Side-chain replacements in a minibinder against DNA polymerase X

The target is DNA polymerase X, a repair polymerase of African swine fever virus.

Target sequence: MLTLIQGKKIVNHLRSRLAFEYNGQLIKILSKNIVAVGSLRREEKMLNDVDLLIIVPEKKLLKHVLPNIRIKGLSFSVKVCGERKCVLFIEWEKKTYQLDLFTALAEEKPYAIFHFTGPVSYLIRIRAALKKKNYKLNQYGLFKNQTLVPLKITTEKELIKELGFTYRIPKKRL

Starting minibinder, 78 residues: DEDAEFERAVRRAQARFSGNPELARRFARVMRYIYAWFFDFDEAEFRIRDYASISDAQLEREFDELERVFAEVARALQ

Predicted complex (target, then binder):
């Protein structure tokens, strides 16, 4: 359990300290490619964990980023880790907190931000409405008849409007 | 197969609720509904872990909202 203020402090600390090892070299993860998602992005007063989405610039890097994640100057242990999801326990100010890391490719970014921001109840409403029109929405894209539907969008706001829904800021999503 | 893996994940997570069998049943019911709607095992498995890691009071509040939405969605899809 941590407050929203503590969560924001942790994220601010991490924005310049995430990296991954690739071919014997340490590659920094740029702050612009780190997006706070989940309950922190929804500005909940109390958080159970900190959720970060990492935008990975090249598909070939997916198998390396999370499995070889490094955090400068912070102790942590790995609970579970794969290419798309990693759960860490970090030591912050003599306490242990859960840090969830997710990855998305650049083309997936608006879909991933929307998906990982939640809340789950809101996602279910949106997905049910799209399913009624024979669309499937997930963290990777929009699909019809199992085929990717290309949308001319670059942001989560553009995605939500293109899907035909009113944009709501994260903390008002219900 | 993924359906069997999902059921094993739910049962493993239910151990957290051994002192509250009503909440354990509710947890399994809600997770199965989420799995049916997401169709993506990876996301459903993440949600099992996420919900199993919060307090009972917070979980009950989340489930109150989800069950209301489940009813709303079920009516809309008839």
């Amino acid at each position: 359990m941590l407050t929203l203020i503590q969560g924001k402090k942790i994220v601010n600390h991490l924005r310049s300290r995430l990296a991954f090892e690739y071919n014997g070299q340490l590659i920094k993860i740029l702050s612009k490619n780190i997006v706070a998602v989940g309950s922190l992005r929804r500005e909940e007063k109390m958080l159970n964990d900190v959720d970060l989405l990492i935008i990975v610039p090249e598909k070939k890097l997916l198998k390396h980023v999370l499995p070889n994640i490094r955090i400068k100057g912070l102790s942590f242990s790995v609970k579970v880790c794969g290419e798309r999801k990693c759960v860490l326990f970090i030591e912050w100010e003599k306490k242990t907190y859960q840090l969830d890391l997710f990855t998305a490719l650049a083309e997936e970014k608006p879909y991933a931000i929307f998906h990982f921001t939640g809340p789950v109840s809101y996602l279910i409403r949106i997905r049910a409405a799209l399913k009624k029109k024979n669309y499937k929405l997930n963290q990777y894209g929009l699909f019809k008849n199992q085929t990717l539907v290309p949308l001319k969008i670059t942001t989560e706001k553009e995605l939500i409007k293109e899907l035909g829904f009113t944009y709501r800021i994260p903390k008002k999503r219900l | 197969d993924e359906d069997a893996e999902f059921e094993r994940a739910v049962r493993r997570a239910q151990a957290r609720f051994s002192g509250n069998p009503e909440l354990a049943r509710r947890f399994a019911r809600v997770m199965r509904y989420i799995y049916a709607w997401f169709f993506d095992f990876d996301e459903a498995e993440f949600r099992i872990r996420d919900y199993a890691s919060i307090s009972d009071a917070q979980l009950e509040r989340e489930f109150d909202e989800l069950e209301r939405v489940f009813a709303e969605v079920a009516r809309a899809l008839q």

The target site includes a helical surface where nonpolar Val120, Leu123, Ile124 and Ala128 lie among basic Arg125, Arg127, Lys131 and Lys132. Strands contribute Lys85, Asp100, Phe102 and Lys136, and loops add Asn48, Asp49 and Tyr140. All structures and binding changes here are computed predictions, unconfirmed by measurement. Each candidate is made from the best design so far, the incumbent, and compared with it. Replacements always refer to the binder.

We begin with F46N in helix 3, where Phe46 rests against target Lys85 and Phe102. For the binder carrying F46N, predicted association is strongly disfavored relative to the starting design. No reliable pose emerges, so contacts cannot explain the result. Perhaps asparagine gives up the ring's packing and offers little in return.

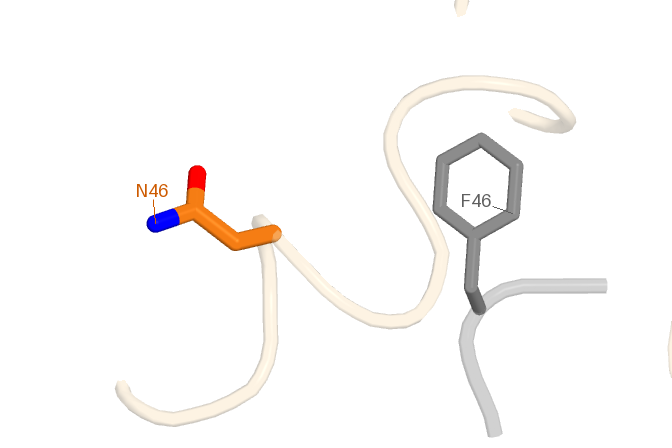
F46N with the old binder laid onto the new pose, the old side chain gray and the new orange; target residues, blue in close-ups, are too distant to be drawn here. Dashes in these pictures mark polar contacts in a single prediction; the text goes by what most predictions agree on, which may be fewer bonds.

E65L and F70V both alter helix 4. Glu65 touches target Ser121 and forms a salt bridge with Arg125, while Phe70 lies against target Ile124. Modeling suggests that the binder loses affinity. Leu65 keeps the serine contact but cannot form the bridge, and the smaller Val70 hardly reaches Ile124. Either loss could be responsible.

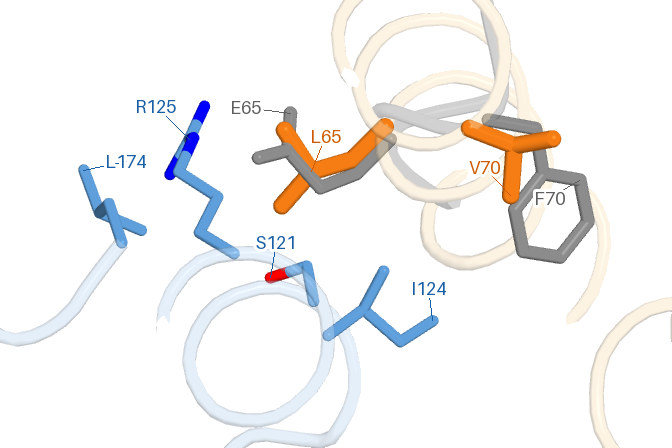
E65L and F70V with target Ser121, Ile124 and Arg125.

The next candidate combines D40V and R47G. Asp40, in a loop, grazes target Tyr140, and Arg47 in helix 3 leans on target Val120. Applied to the incumbent, the pair is predicted to disfavor binding strongly. The binder cannot be placed with confidence. Glycine removes the side chain and tends to destabilize helices, a plausible cause, though the loop replacement may also contribute.

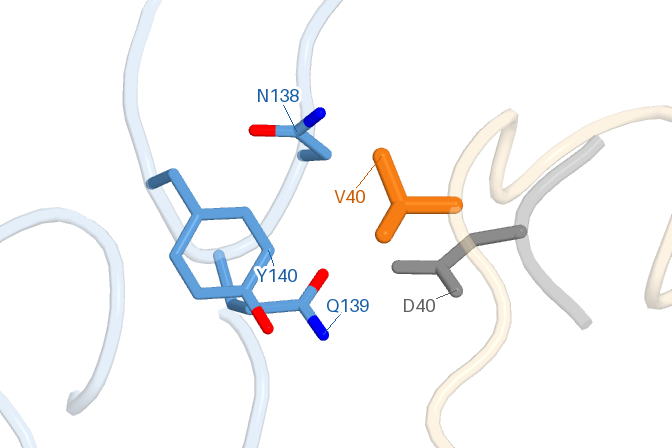
D40V with target Asn138, Gln139 and Tyr140.

Now take D42E and R47I in helix 3. Asp42 has no consistent partner, and Arg47 lies on target Val120. Put simply, the pair is expected to make this binder stick much more tightly, and the candidate becomes the incumbent. Glu42 hydrogen-bonds to target Tyr140, and Ile47 keeps the Val120 contact. Binder Phe39 also settles against target His115 and Leu123, and binder Phe38 gains a backbone hydrogen bond to target Arg127. Glutamate's longer reach and isoleucine's match to a nonpolar surface may both help, but their shares cannot be separated.

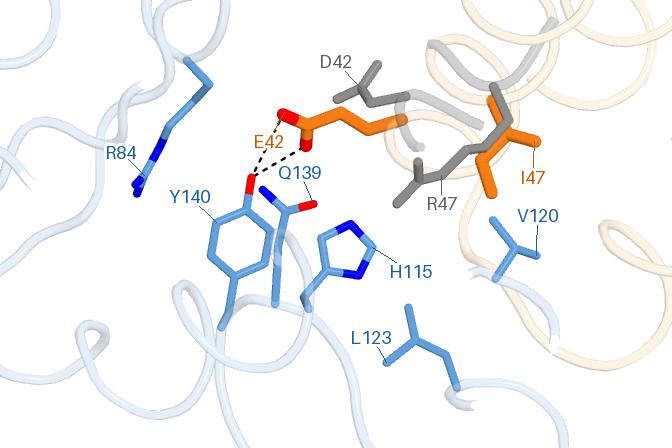
D42E and R47I with target His115, Val120, Leu123 and Tyr140.

F46D and R49E add acidic groups to helix 3. Phe46 contacts target Lys85, Asp100 and Phe102, and binder Arg49 sits near the like charge of Lys85. On the computed result, I'd call this pair a heavy loser for binding. The binder adopts a different pose, with Asp46 lacking a steady partner and Glu49 bridging to target Lys131. The combined change in charge may favor another placement on this lysine-rich surface.

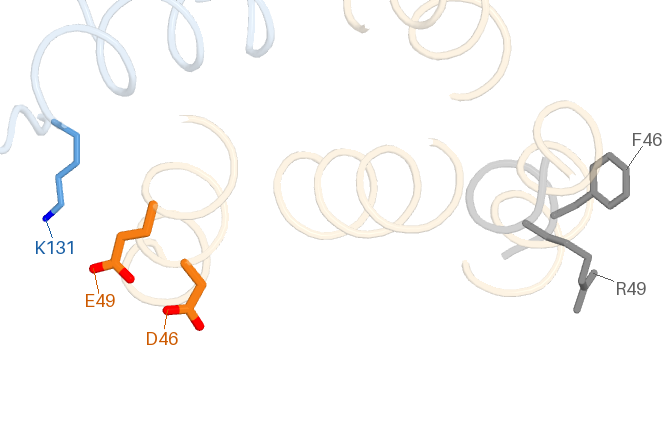
F46D and R49E with target Lys131, the old binder laid onto the new pose.

E72Q replaces a helix 4 glutamate that forms a salt bridge with target Arg125. On this prediction, binding would be about the same, and the incumbent stays. Gln72 hydrogen-bonds to the same arginine, which suggests that a neutral polar partner is enough here.

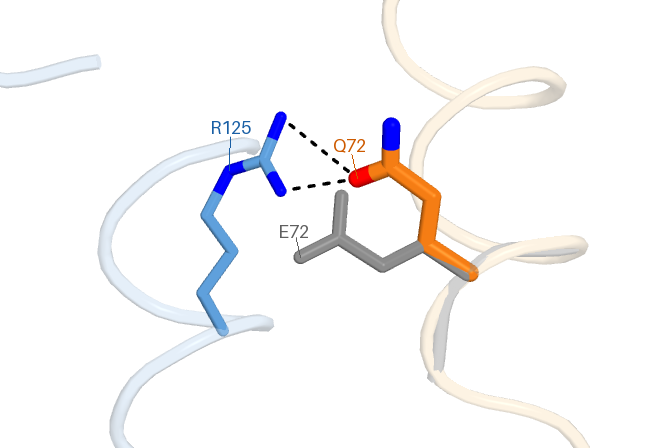
E72Q with target Arg125.

F38E changes helix 2, where Phe38 covers target Ile124 and Ala128 and makes a backbone hydrogen bond to Arg127. For the binder carrying F38E, modeled association is strongly disfavored. Glu38 keeps the backbone bond and bridges to target Lys136, but it leaves the nonpolar patch, and binder Asp40 loses its own bridge to that lysine. Trading one ion pair for another probably cannot repay the lost packing.

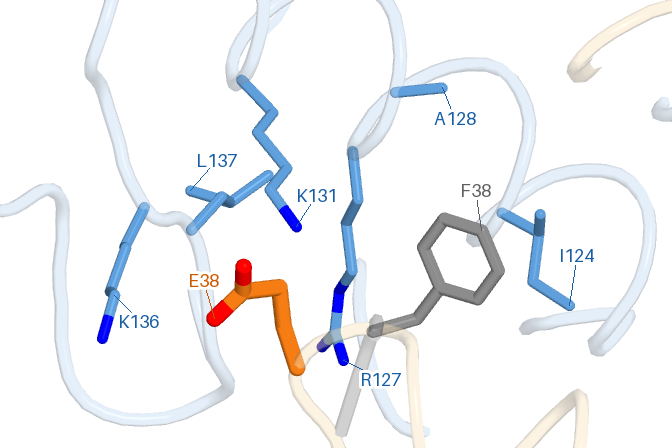
F38E with target Ile124, Arg127, Ala128 and Lys136.

Consider W37Y with V69Y. Trp37 in helix 2 only brushes target Lys131, while Val69 in helix 4 fits against target Ile124 and Arg125. Modeling suggests a large loss of affinity. There is no dependable pose to inspect. Tyrosine may be too bulky for the valine's place, but neither replacement is tested alone.

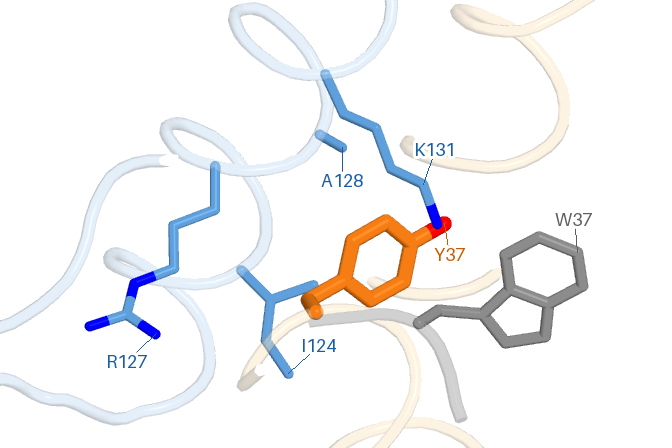
W37Y with target Ile124, Arg127, Ala128 and Lys131.

Another candidate pairs F38K with A76E. Phe38 sits on target Ile124 and Ala128, and Ala76 in helix 4 just reaches target Lys132. Applied to the incumbent, these replacements strongly disfavor predicted binding. Lys38 makes only glancing contact with target Arg127, and Glu76 forms a backbone hydrogen bond to Lys132. Binder Phe39 also comes away from target Val120, Ile124 and Arg127. Read alongside F38E, this suggests that neither charge can stand in for the ring at position 38.

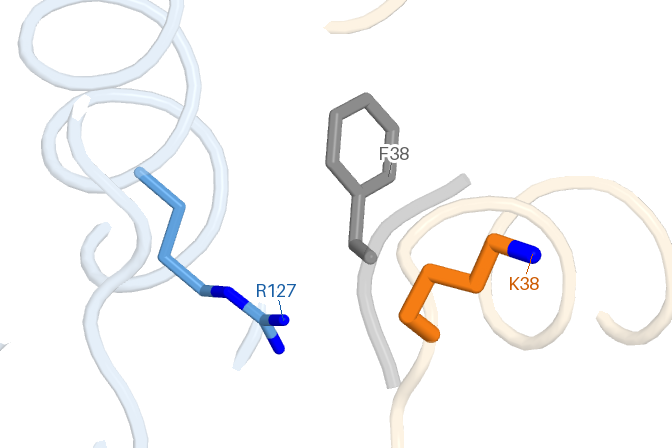
F38K with target Arg127, the old binder laid onto the new pose.

D50E and I54W face a target loop. Asp50 in helix 3 lies near the like charge of target Asp49, and Ile54, in a binder loop, scarcely meets target Asn48. Put simply, the pair is predicted to make the binder stick slightly more tightly, and both replacements are carried forward. Trp54 lies against Asn48, and binder Gln58 regains a hydrogen bond to it. Glu50 is near target Asp49, Asp51 and Asp100, which looks unfavorable, so the broad indole ring is the likelier, though unproven, source of the gain.

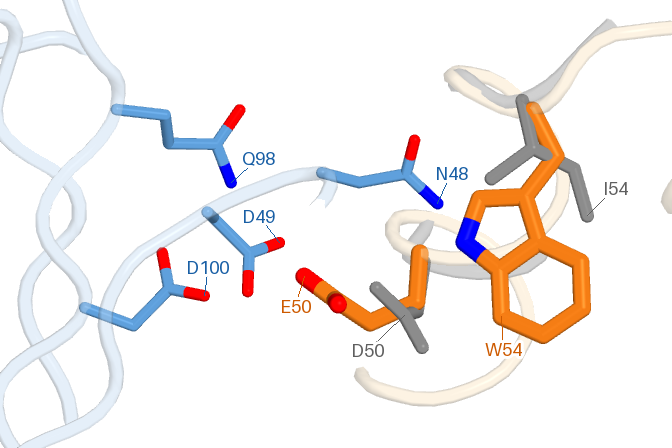
D50E and I54W with target Asn48, Asp49, Gln98 and Asp100.

R49E on its own reverses the binder charge that sits beside target Lys85. From the model, I'd call it neutral for binding, and Arg49 is retained. Glu49 forms a salt bridge with Lys85, but binder Glu42 loses a backbone hydrogen bond to that lysine, and binder Gln58 loses its bond to target Asn48. These changes may cancel, and salt bridges exposed to water often add little.

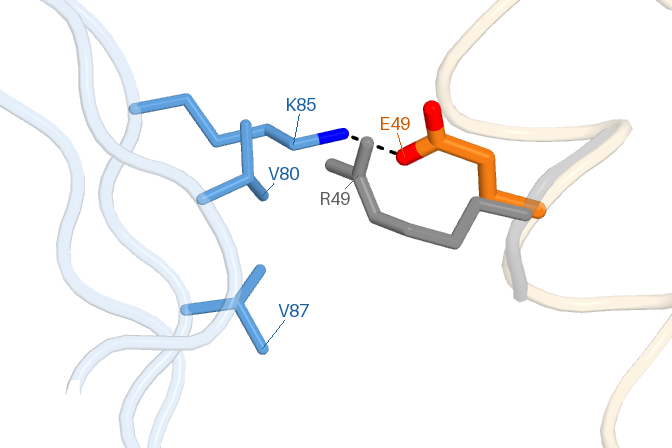
R49E with target Val80, Lys85 and Val87.

Next come W37D and E43L. Trp37 meets target Lys131 through packing and a backbone hydrogen bond. Glu43 in helix 3 touches target His115, bridges to Arg127 and hydrogen-bonds to the backbone of Gln139. On this prediction, the pair would make binding much weaker. Asp37 bridges to Lys131, but Leu43 keeps only the His115 contact, and binder Asp40 lets go of target Lys136 and Asn138. Disruption of this polar network is a likely cause, although losing the tryptophan may matter too.

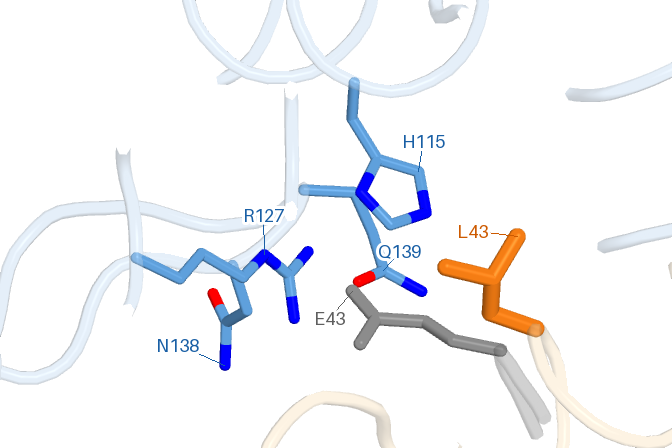
E43L with target His115, Arg127, Asn138 and Gln139.

R16W and F39D alter helix 1 and a loop. Arg16 is near the like charge of target Lys79, and Phe39 nestles among target His115, Val120, Leu123, Ile124 and Arg127. For the binder carrying both, predicted association is disfavored. Trp16 finds no lasting contact, Asp39 turns to bridge with target Lys136, and binder Phe38 loses its hold on the target helix. The withdrawal of both phenyl rings from that surface probably explains the decline.

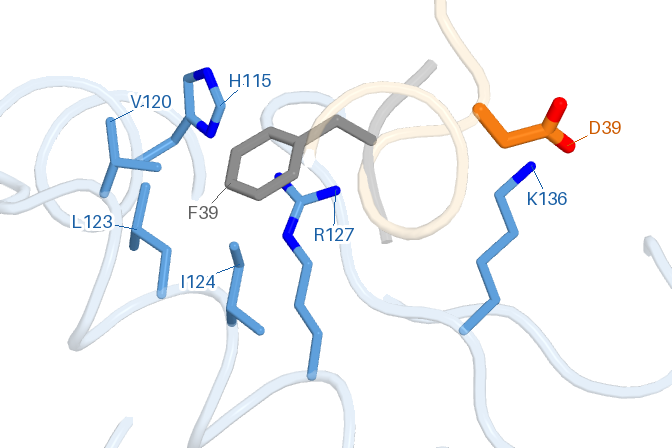
F39D with target His115, Val120, Leu123, Ile124, Arg127 and Lys136.

F46D is now made alone, replacing the ring that contacts target Lys85, Asp100 and Phe102. Modeling suggests that the binder gains a little affinity, and this candidate becomes the incumbent. Asp46 lies against Lys85 and forms a salt bridge with it. That ion pair, unavailable to asparagine, may compensate for the ring. The earlier candidate containing F46D also carried R49E and lacked Glu50 and Trp54, so the effect appears to depend on the surrounding sequence.

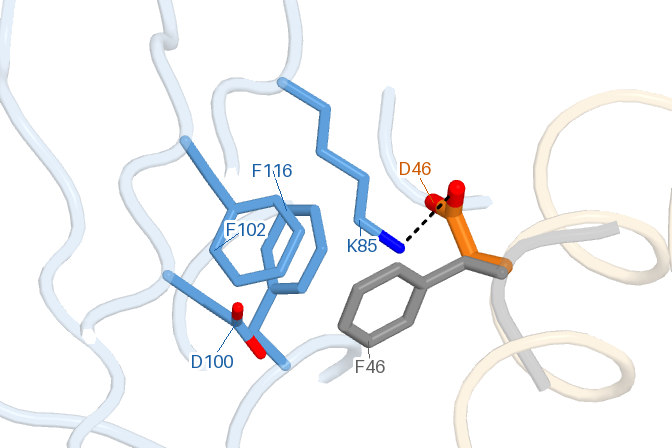
F46D with target Lys85, Asp100, Phe102 and Phe116.

W54Y and V69A both shrink side chains. Trp54 rests on target Asn48, and Val69 on target Ile124 and Arg125. Applied to the incumbent, the pair disfavors computed binding and is not kept. Tyr54 still meets Asn48, whereas Ala69 touches target Ser121 and Arg125 but no longer Ile124. Lost nonpolar packing is a reasonable explanation, without excluding a cost at position 54.

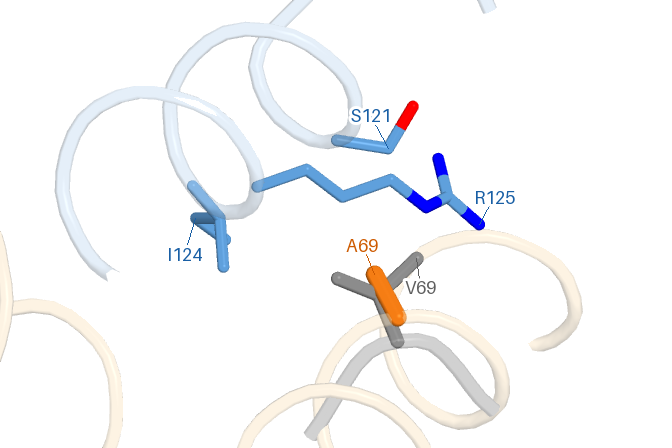
V69A with target Ser121, Ile124 and Arg125.

The best design overall carries D42E, F46D, R47I, D50E and I54W. It is predicted to bind far better than the start, with a confidently modeled interface.

Final sequence: DEDAEFERAVRRAQARFSGNPELARRFARVMRYIYAWFFDFEEAEDIIREYASWSDAQLEREFDELERVFAEVARALQ

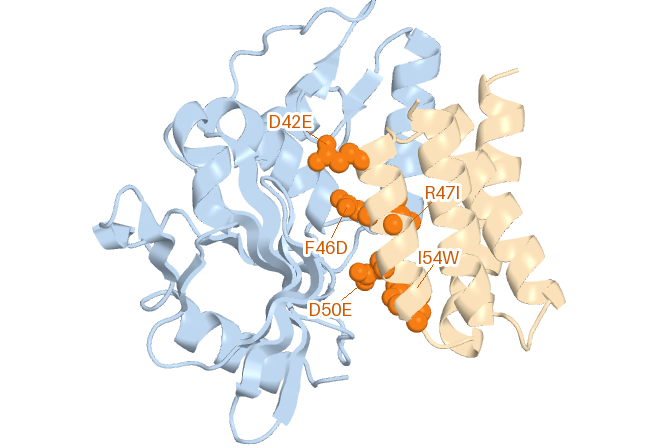
The whole final complex, with the target pale blue, the binder pale orange and side chains that differ from the start as orange spheres.

The predictions favor a binder that covers the target's nonpolar helical patch. Binder Phe38 and Phe39 supply aromatic rings, Ile47 and Leu66 meet target Val120, and Val69 and Val73 meet target Ile124. Around this center, the favored binder residues are acidic: Asp40 for target Lys136, Glu42 for Tyr140, Glu43 for Arg127 and Glu65 for Arg125. Binder position 72 accepts glutamate or glutamine. Smaller gains come with Trp54 beside target Asn48, tested together with Glu50, and with Asp46 facing target Lys85 while binder Arg49 is in place.

The predictions argue against charge at binder position 38 and asparagine at 46. Less directly, because the evidence comes from paired replacements, they also discourage aspartate at 39, nonpolar residues at 40, 43 or 65, glycine at 47, much larger or smaller residues at 69, and acids at 46 and 49 together. On this basic target, a new salt bridge does not by itself ensure stronger predicted binding, especially when it costs packing on the helical patch.